The target is a transcriptional repressor from Paenibacillus, or possibly one domain of it.

Target sequence: MMLTEQVDRIKERLKSKGYKLTPQRETTIRVLLEHEKDHLSAEEVFLLVKERFPEIGMATVYRVLDLLNELQIVQKVNFGDGAARFDLRAANSPHLHHHLICTQCGNVEEIMEDWLVSLEKRVEREFGFTVTDHRLDFQGVCSSCQMKEREKNKGGKNCQAVS

Starting minibinder sequence: SRRRRRRSRRLYRLQRNFERRTNRILRELLSRNLSKEERLRLFFYYMRELLEELKRKADDLDEEEEEFFYEFMNEEFEEALEEVIRN

Predicted structure:
């Protein structure tokens, strides 16, 4: 019931961009909606879709995911594990997730706020360029790893490692 | 401008490439002493890399040839996946 309403909203987003909600697209979207917080990889999406739509092929699922990403219905994100993950995006929203990727432990944290709004305005003003999308992830060292490193380097290490 | 015959040969070579490399991946994974979970994980990892590579090489295909190539890849992937799961 609630899921059906969300599917209808995505159907309208597809229609507005000239695409229909085919059975393959619908099943893929339903899987993404049901696992919205799981950050599914393409392989995980395929296996879940295959359970409901046994005739679907892997390359087709990748193609559907690529289309949804091109239409900004999903966001393709690379976590530190080497697999791209897929998150739904809000309709016509500049809501973009930034990710903090720890290079020491591989942990990934999401920043749910779009920090680039003012920067985009500056780019548009200074270069006469229309920004249609952006992507910003940070690589660095998480607080847990920093705490471990501080224990090892107890003295004299007041360098600004972040700059 | 290229002739249709040359484009058909390009599609055929891409299909053979995908088929040979899929079969190689399958043979290597089935010959190793792996748990079913590890074998499946590695299968998806290698097949994803292969898919991404051949998608880039397929950029020159026209729309009809691209549709046919995706259908071919789906069939080959399905057969290989069934072998991985069966064993």
């Amino acid at each position: 019931m609630m899921l059906t309403e969300q599917v209808d909203r995505i159907k309208e987003r597809l229609k507005s961009k000239g695409y229909k909600l085919t059975p393959q697209r619908e099943t893929t979207i339903r899987v993404l909606l049901e696992h919205e917080k799981d950050h599914l990889s393409a392989e995980e999406v395929f296996l879940l879709v295959k359970e409901r739509f046994p005739e679907i092929g892997m390359a087709t699922v990748y193609r559907v995911l690529d289309l949804l990403n091109e239409l900004q219905i999903v966001q393709k994100v690379n976590f530190g594990d080497g697999a791209a993950r897929f998150d739904l995006r809000a309709a016509n929203s500049p809501h973009l997730h930034h990710h903090l990727i720890c290079t020491q432990c591989g942990n990934v944290e999401e920043i749910m706020e779009d920090w680039l709004v003012s920067l985009e305005k500056r780019v548009e003003r200074e270069f006469g360029f229309t920004v249609t999308d952006h992507r910003l992830d940070f690589q660095g060292v998480c607080s847990s790893c920093q705490m471990k490193e501080r224990e090892k380097n107890k003295g004299g290490k007041n360098c600004q490692a972040v700059s | 401008s290229r002739r249709r015959r040359r484009r058909s040969r390009r599609l055929y070579r891409l299909q053979r490439n995908f088929e040979r490399r899929t079969n190689r991946i399958l043979r290597e994974l089935l010959s190793r002493n792996l748990s079913k979970e590890e074998r499946l994980r590695l299968f998806f990892y290698y097949m994803r890399e292969l898919l991404e590579e051949l998608k880039r090489k397929a950029d020159d295909l026209d729309e009809e040839e691209e549709e046919f190539f995706y259908e071919f890849m789906n069939e080959e992937f399905e057969e290989a996946l069934e072998e991985v799961i069966r064993n």

All structures and binding changes here are computed predictions, not experimental observations.

What does Y70F do to the starting design, our first template? Binder Y70, on helix 4, lies against the target's A59 and R63. The substitution is predicted to destabilize the complex, and the mutant cannot be placed reliably on the target. Phenylalanine keeps the ring and drops only the hydroxyl, so a polar tip may matter beside the charged arginine.

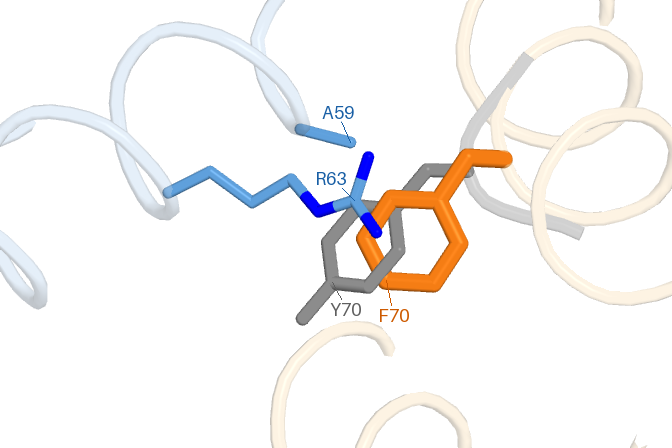
Y70F beside target A59 and R63, with the old side chain in gray, the new one in orange and target residues in blue. Each close-up shows one of several predicted models, with close polar atoms joined by dashes; some don't hold up in repeat predictions, and the text doesn't count them.

How about Y70D, which swaps the ring that touches target A59 and R63 for a short acid? The predicted effect is negative, again with an uncertain binding mode. Aspartate could in principle pair with arginine, but it probably cannot cover the surface that tyrosine does.

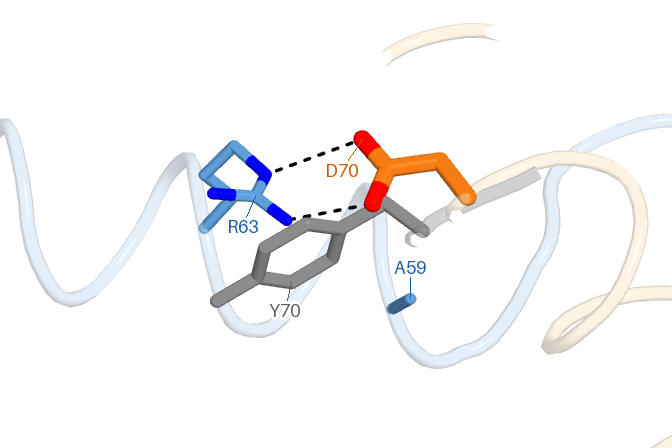
Y70D with target A59 and R63.

What happens with R48K? On binder helix 3, R48 forms a salt bridge with target E43, rests against Y62 and hydrogen-bonds to the backbone of G82. This mutant is predicted to destabilize the complex, and no dependable pose emerges. Lysine keeps the charge but lacks arginine's flat, branched tip, so it may be unable to reproduce those interactions together.

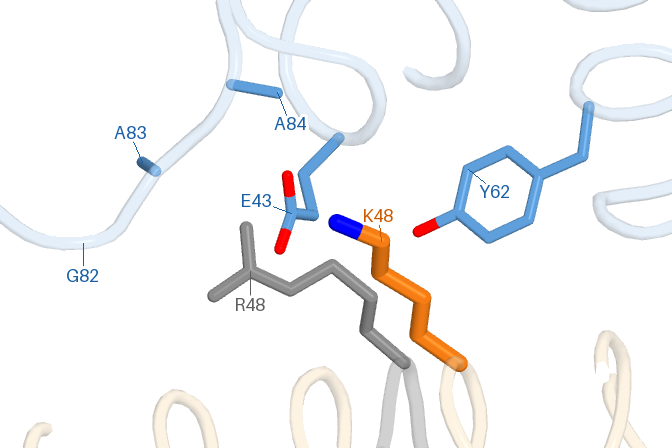
R48K among target E43, Y62, G82, A83 and A84.

How does Y70E/E78A fare? It replaces the ring over target A59 and R63 with a longer acid, and removes binder E78's salt bridge to target K50. The predicted effect is negative, and the docking is unclear. Either substitution could be responsible, though the result fits a preference for tyrosine at 70. The template is still the starting design.

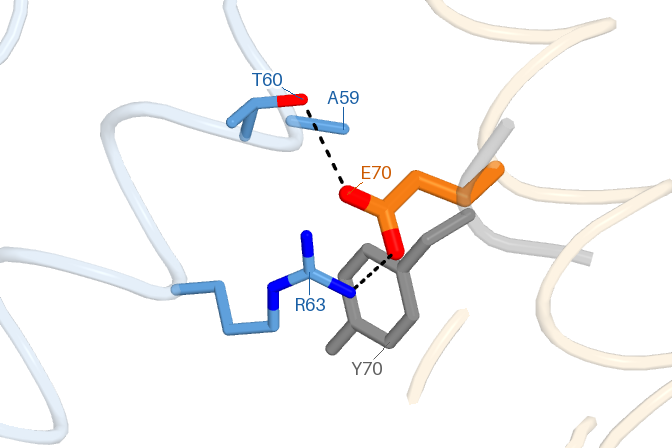
Y70E near target A59, T60 and R63.

What about F44Y/R48T/R56K, all on helix 3? Binder F44 touches target E43, F46, L47 and M58, R48 reaches E43, Y62 and G82, and R56 has no lasting contact. Together, the substitutions are predicted to stabilize the complex greatly, and this mutant becomes the template.

Y44 now sits against target E43 and F46, while T48 keeps only the contact with Y62 and K56 stays clear of the target. Elsewhere, binder E52 gains a contact with target Y62 and a salt bridge to K76, and binder K55 settles against target D66. A compact residue at 48, unlike arginine or lysine, may let the helix seat better, but no single substitution can be credited.

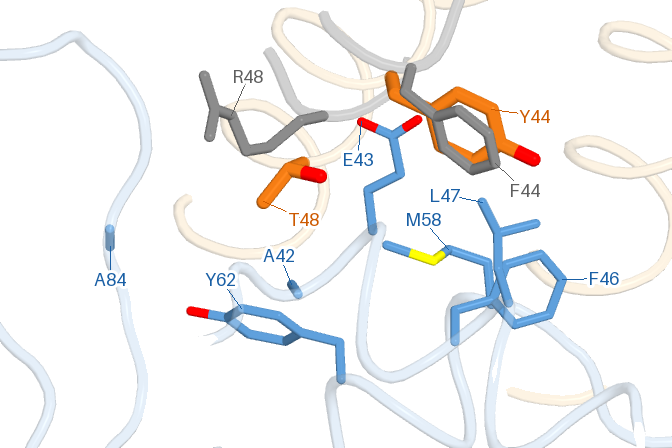
F44Y and R48T with target A42, E43, F46, L47, M58, Y62 and A84.

What comes of T48R/E52Q on this new template? Both binder residues touch target Y62, and E52 also pairs with K76. The predicted effect is strongly negative. R48 recovers its salt bridge to target E43 and still meets Y62, and binder Y44 picks up target M58, but Q52 only grazes K76. Restoring a salt bridge evidently does not guarantee a better prediction. The bulk at 48, the glutamine at 52 or both may be to blame.

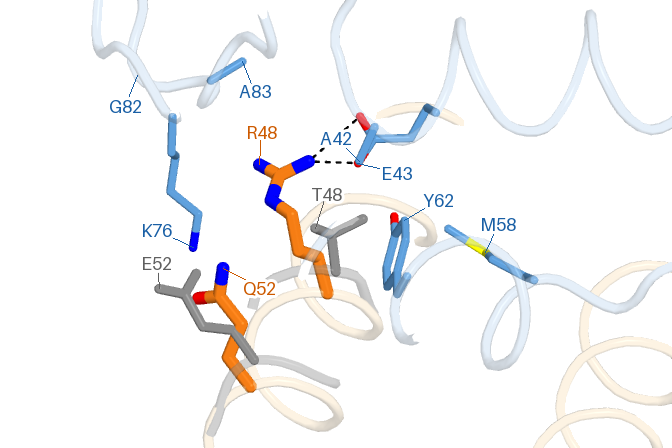
T48R and E52Q with target A42, E43, M58, Y62, K76, G82 and A83.

Does L14A make a difference? Binder L14 sits on helix 2 and makes no persistent contact with the target. The substitution is predicted to stabilize the complex and joins the template. A14 does not touch the target either, so contacts do not explain the gain. Alanine favors helices, and an effect on the binder's own fold is one possibility.

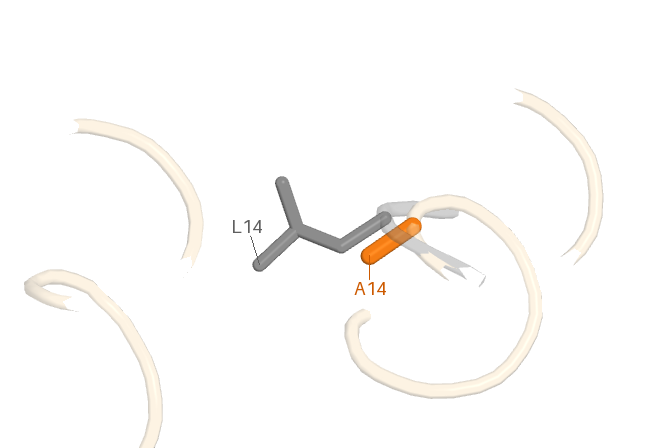
L14A, with no target residue near enough to be drawn.

What is the effect of N74T? On helix 4, binder N74 nestles against target G57 and A59, hydrogen-bonding to the backbone of A59 and T60 and to the T60 side chain. The mutant is predicted to destabilize the complex severely, leaving no trustworthy pose. Asparagine's amide can both donate and accept hydrogen bonds, which suits exposed backbone near the start of a target helix. Threonine is polar too, but is shorter and branched, and probably cannot reach the same partners.

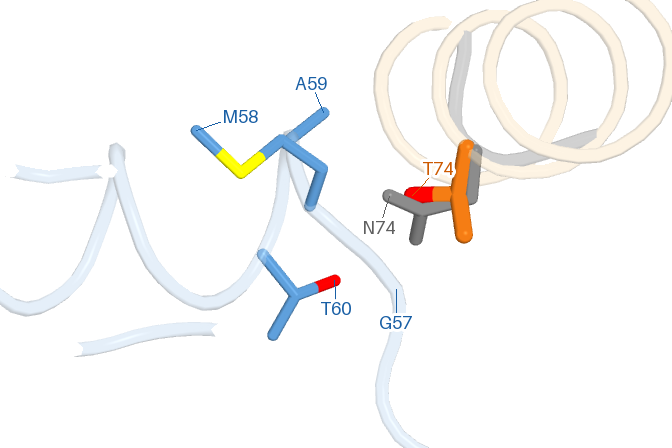
N74T laid onto the earlier design's pose, with target G57, M58, A59 and T60.

And L51Q? In the template, binder L51 extends from helix 3 to target M58, A59 and Y62. Here the predicted effect is strongly negative, and the binder's position becomes uncertain. This patch is largely nonpolar, so burying a glutamine amide there would likely mean shedding water without finding hydrogen-bond partners in return.

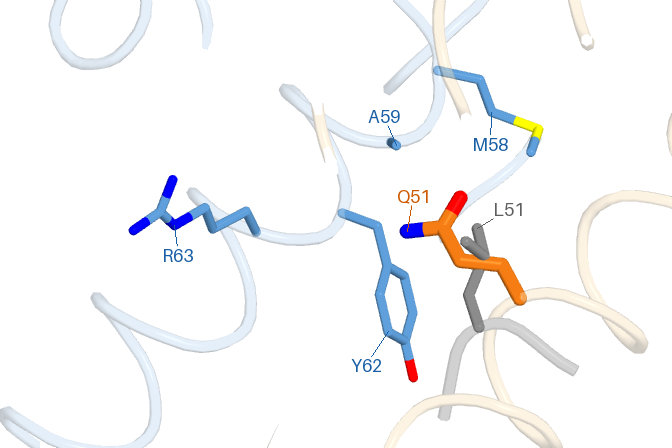
L51Q against target M58, A59, Y62 and R63.

Where does E67A/F77M lead? Both residues belong to binder helix 4, where E67 forms a salt bridge with target R63 and F77 leans on target M58. The pair is predicted to destabilize the complex. A67 makes no regular contact, M77 still touches M58, and binder E52 no longer rests on target Y62. The missing charge pair is a plausible cause, but so is trading a rigid ring for a flexible chain.

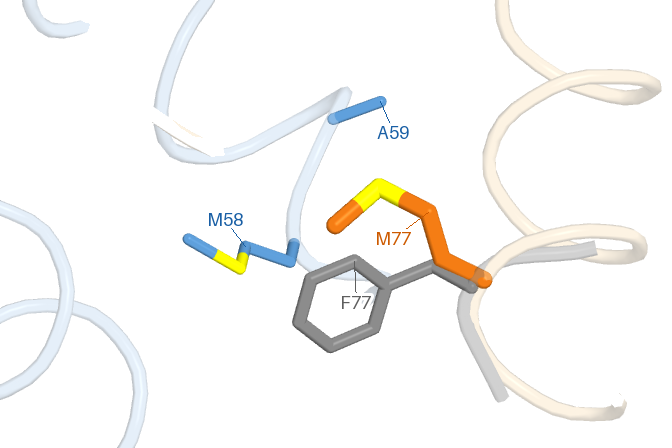
F77M beside target M58 and A59.

What does L51V/N74H bring? It alters the leucine over target M58, A59 and Y62, along with the asparagine that hydrogen-bonds to target A59 and T60. A large destabilization is predicted, with no reliable arrangement of the two proteins. Valine is nonpolar but may be too short to fill leucine's space, and histidine's ring may not fit where the amide did. Their effects cannot be separated, although both positions also look sensitive when changed alone.

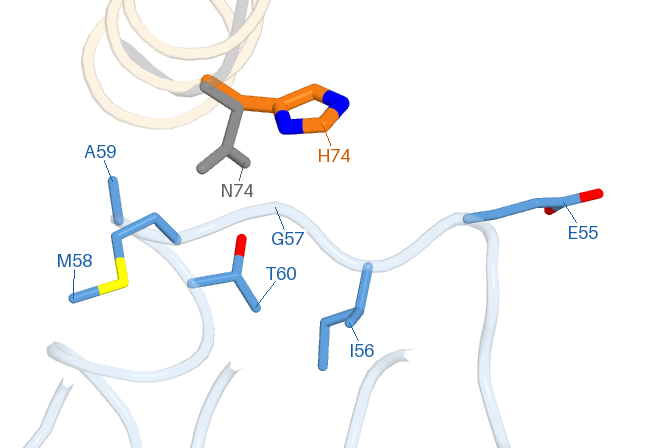
N74H laid onto the earlier design's pose, with target E55, I56, G57, M58, A59 and T60.

How does the complex respond to Y44R/E52R/E66D? Binder Y44 touches target E43 and F46. Binder E52 rests on and hydrogen-bonds to target Y62 and pairs with K76, though it also lies near the like-charged target D66. Binder E66 lies against target R63 and forms a salt bridge with it.

The predicted effect is strongly negative, and the pose is too uncertain to read new contacts from. Losing the ring at 44, putting a positive charge near target K76 and shortening the acid at 66 could each contribute.

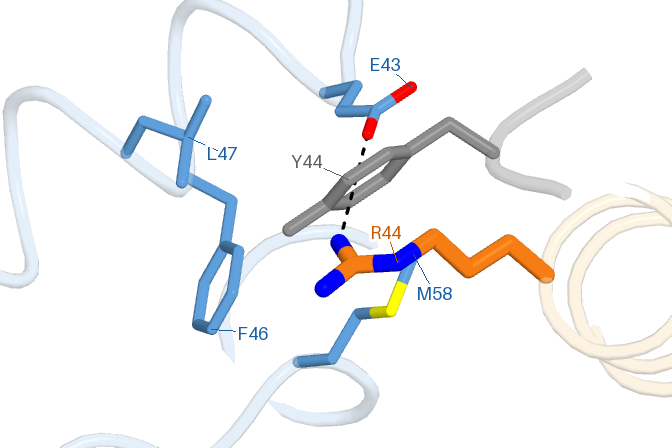
Y44R with target E43, F46, L47 and M58.

What of M47E/D60E? Neither binder M47, on helix 3, nor D60, in a loop, keeps up a contact with the target. This mutant is predicted to destabilize the complex. The two glutamates make no steady contacts either, so the interface offers no explanation. Perhaps M47 supports the binder's own packing, which a charge would disturb.

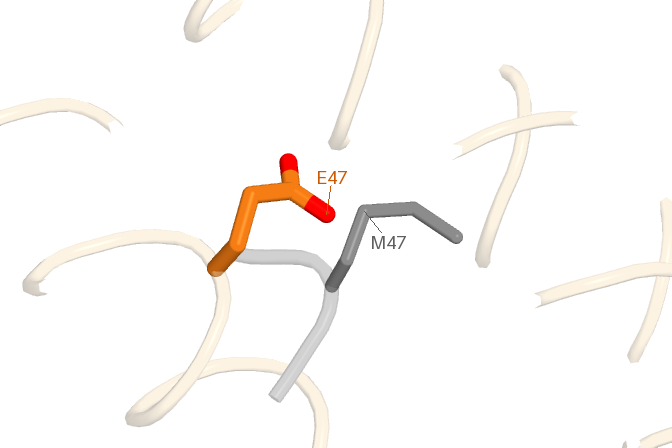
M47E, with no target residue close enough to appear.

What does E52A do by itself? It removes the glutamate that hydrogen-bonds to target Y62, pairs with K76 and sits close to target D66. Predicted stability is essentially unchanged, and the template keeps E52. Alanine still touches Y62, and relief from repulsion by D66 may offset the lost polar interactions. This also suggests that losing the K76 salt bridge is not enough to explain the T48R/E52Q result.

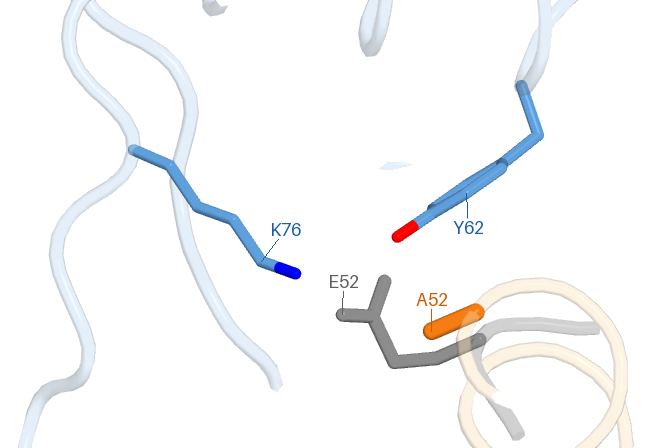
E52A with target Y62 and K76.

What happens when the two substitutions Y45I/E52A are combined? Binder Y45, on helix 3, touches target A83 in a loop, while E52 again starts out engaged with target Y62 and K76. The mutant is predicted to stabilize the complex and becomes the template. I45 now meets target G82, and A52 stays against Y62. Since E52A alone is neutral on the same template, the gain points to Y45I, either by itself or in combination with the alanine. The smaller side chain may fit the loop more comfortably.

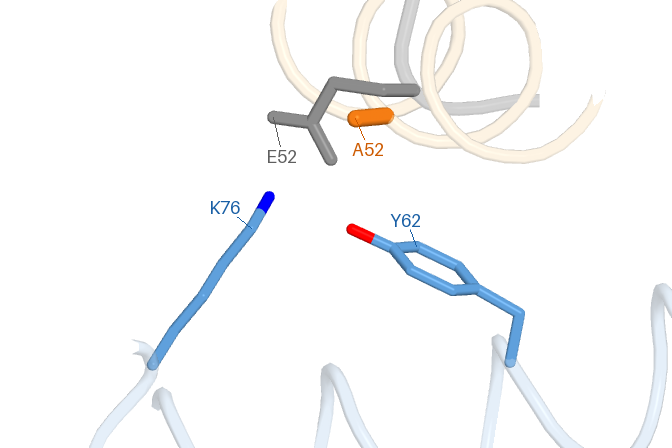
E52A, from the Y45I/E52A mutant, with target Y62 and K76.

The best design overall therefore carries L14A/F44Y/Y45I/R48T/E52A/R56K. It is predicted to form a far more stable complex than the starting design, and its interface is modelled with confidence.

Final sequence: SRRRRRRSRRLYRAQRNFERRTNRILRELLSRNLSKEERLRLFYIYMTELLAELKKKADDLDEEEEEFFYEFMNEEFEEALEEVIRN

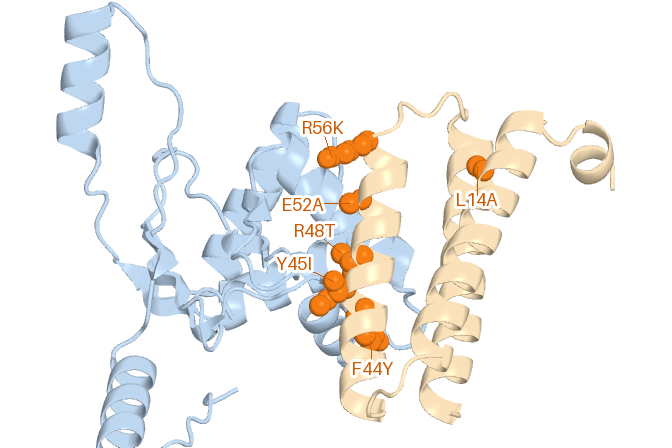
The whole final complex, with the target in pale blue, the binder in pale orange and the side chains that differ from the start as orange spheres.

For this target, the predictions favor a binder that covers the surface around M58, A59 and Y62 with two helices. On binder helix 3, that means an aromatic at 44 against target E43, F46 and M58, isoleucine at 45 by target G82, and leucine at 51 over target A59 and Y62. Compact residues at 48 and 52 suffice beside Y62. On helix 4, the predictions favor tyrosine at 70 over target A59 and R63, and asparagine at 74 to hydrogen-bond with the target's M58 to T60 backbone and T60 side chain. Binder M73 and F77 add nonpolar contact with target A59 and M58, respectively.

Around this core, the best design matches charges: binder E66 and E67 pair with target R63, and binder K55 with target D66 and E70, though none of these is tested alone. The predictions argue against a polar residue at 51, replacing N74 or Y70, and probably a long basic side chain at 48. They also caution against treating positions outside the interface as free to change, since substitutions there move the outcome in both directions.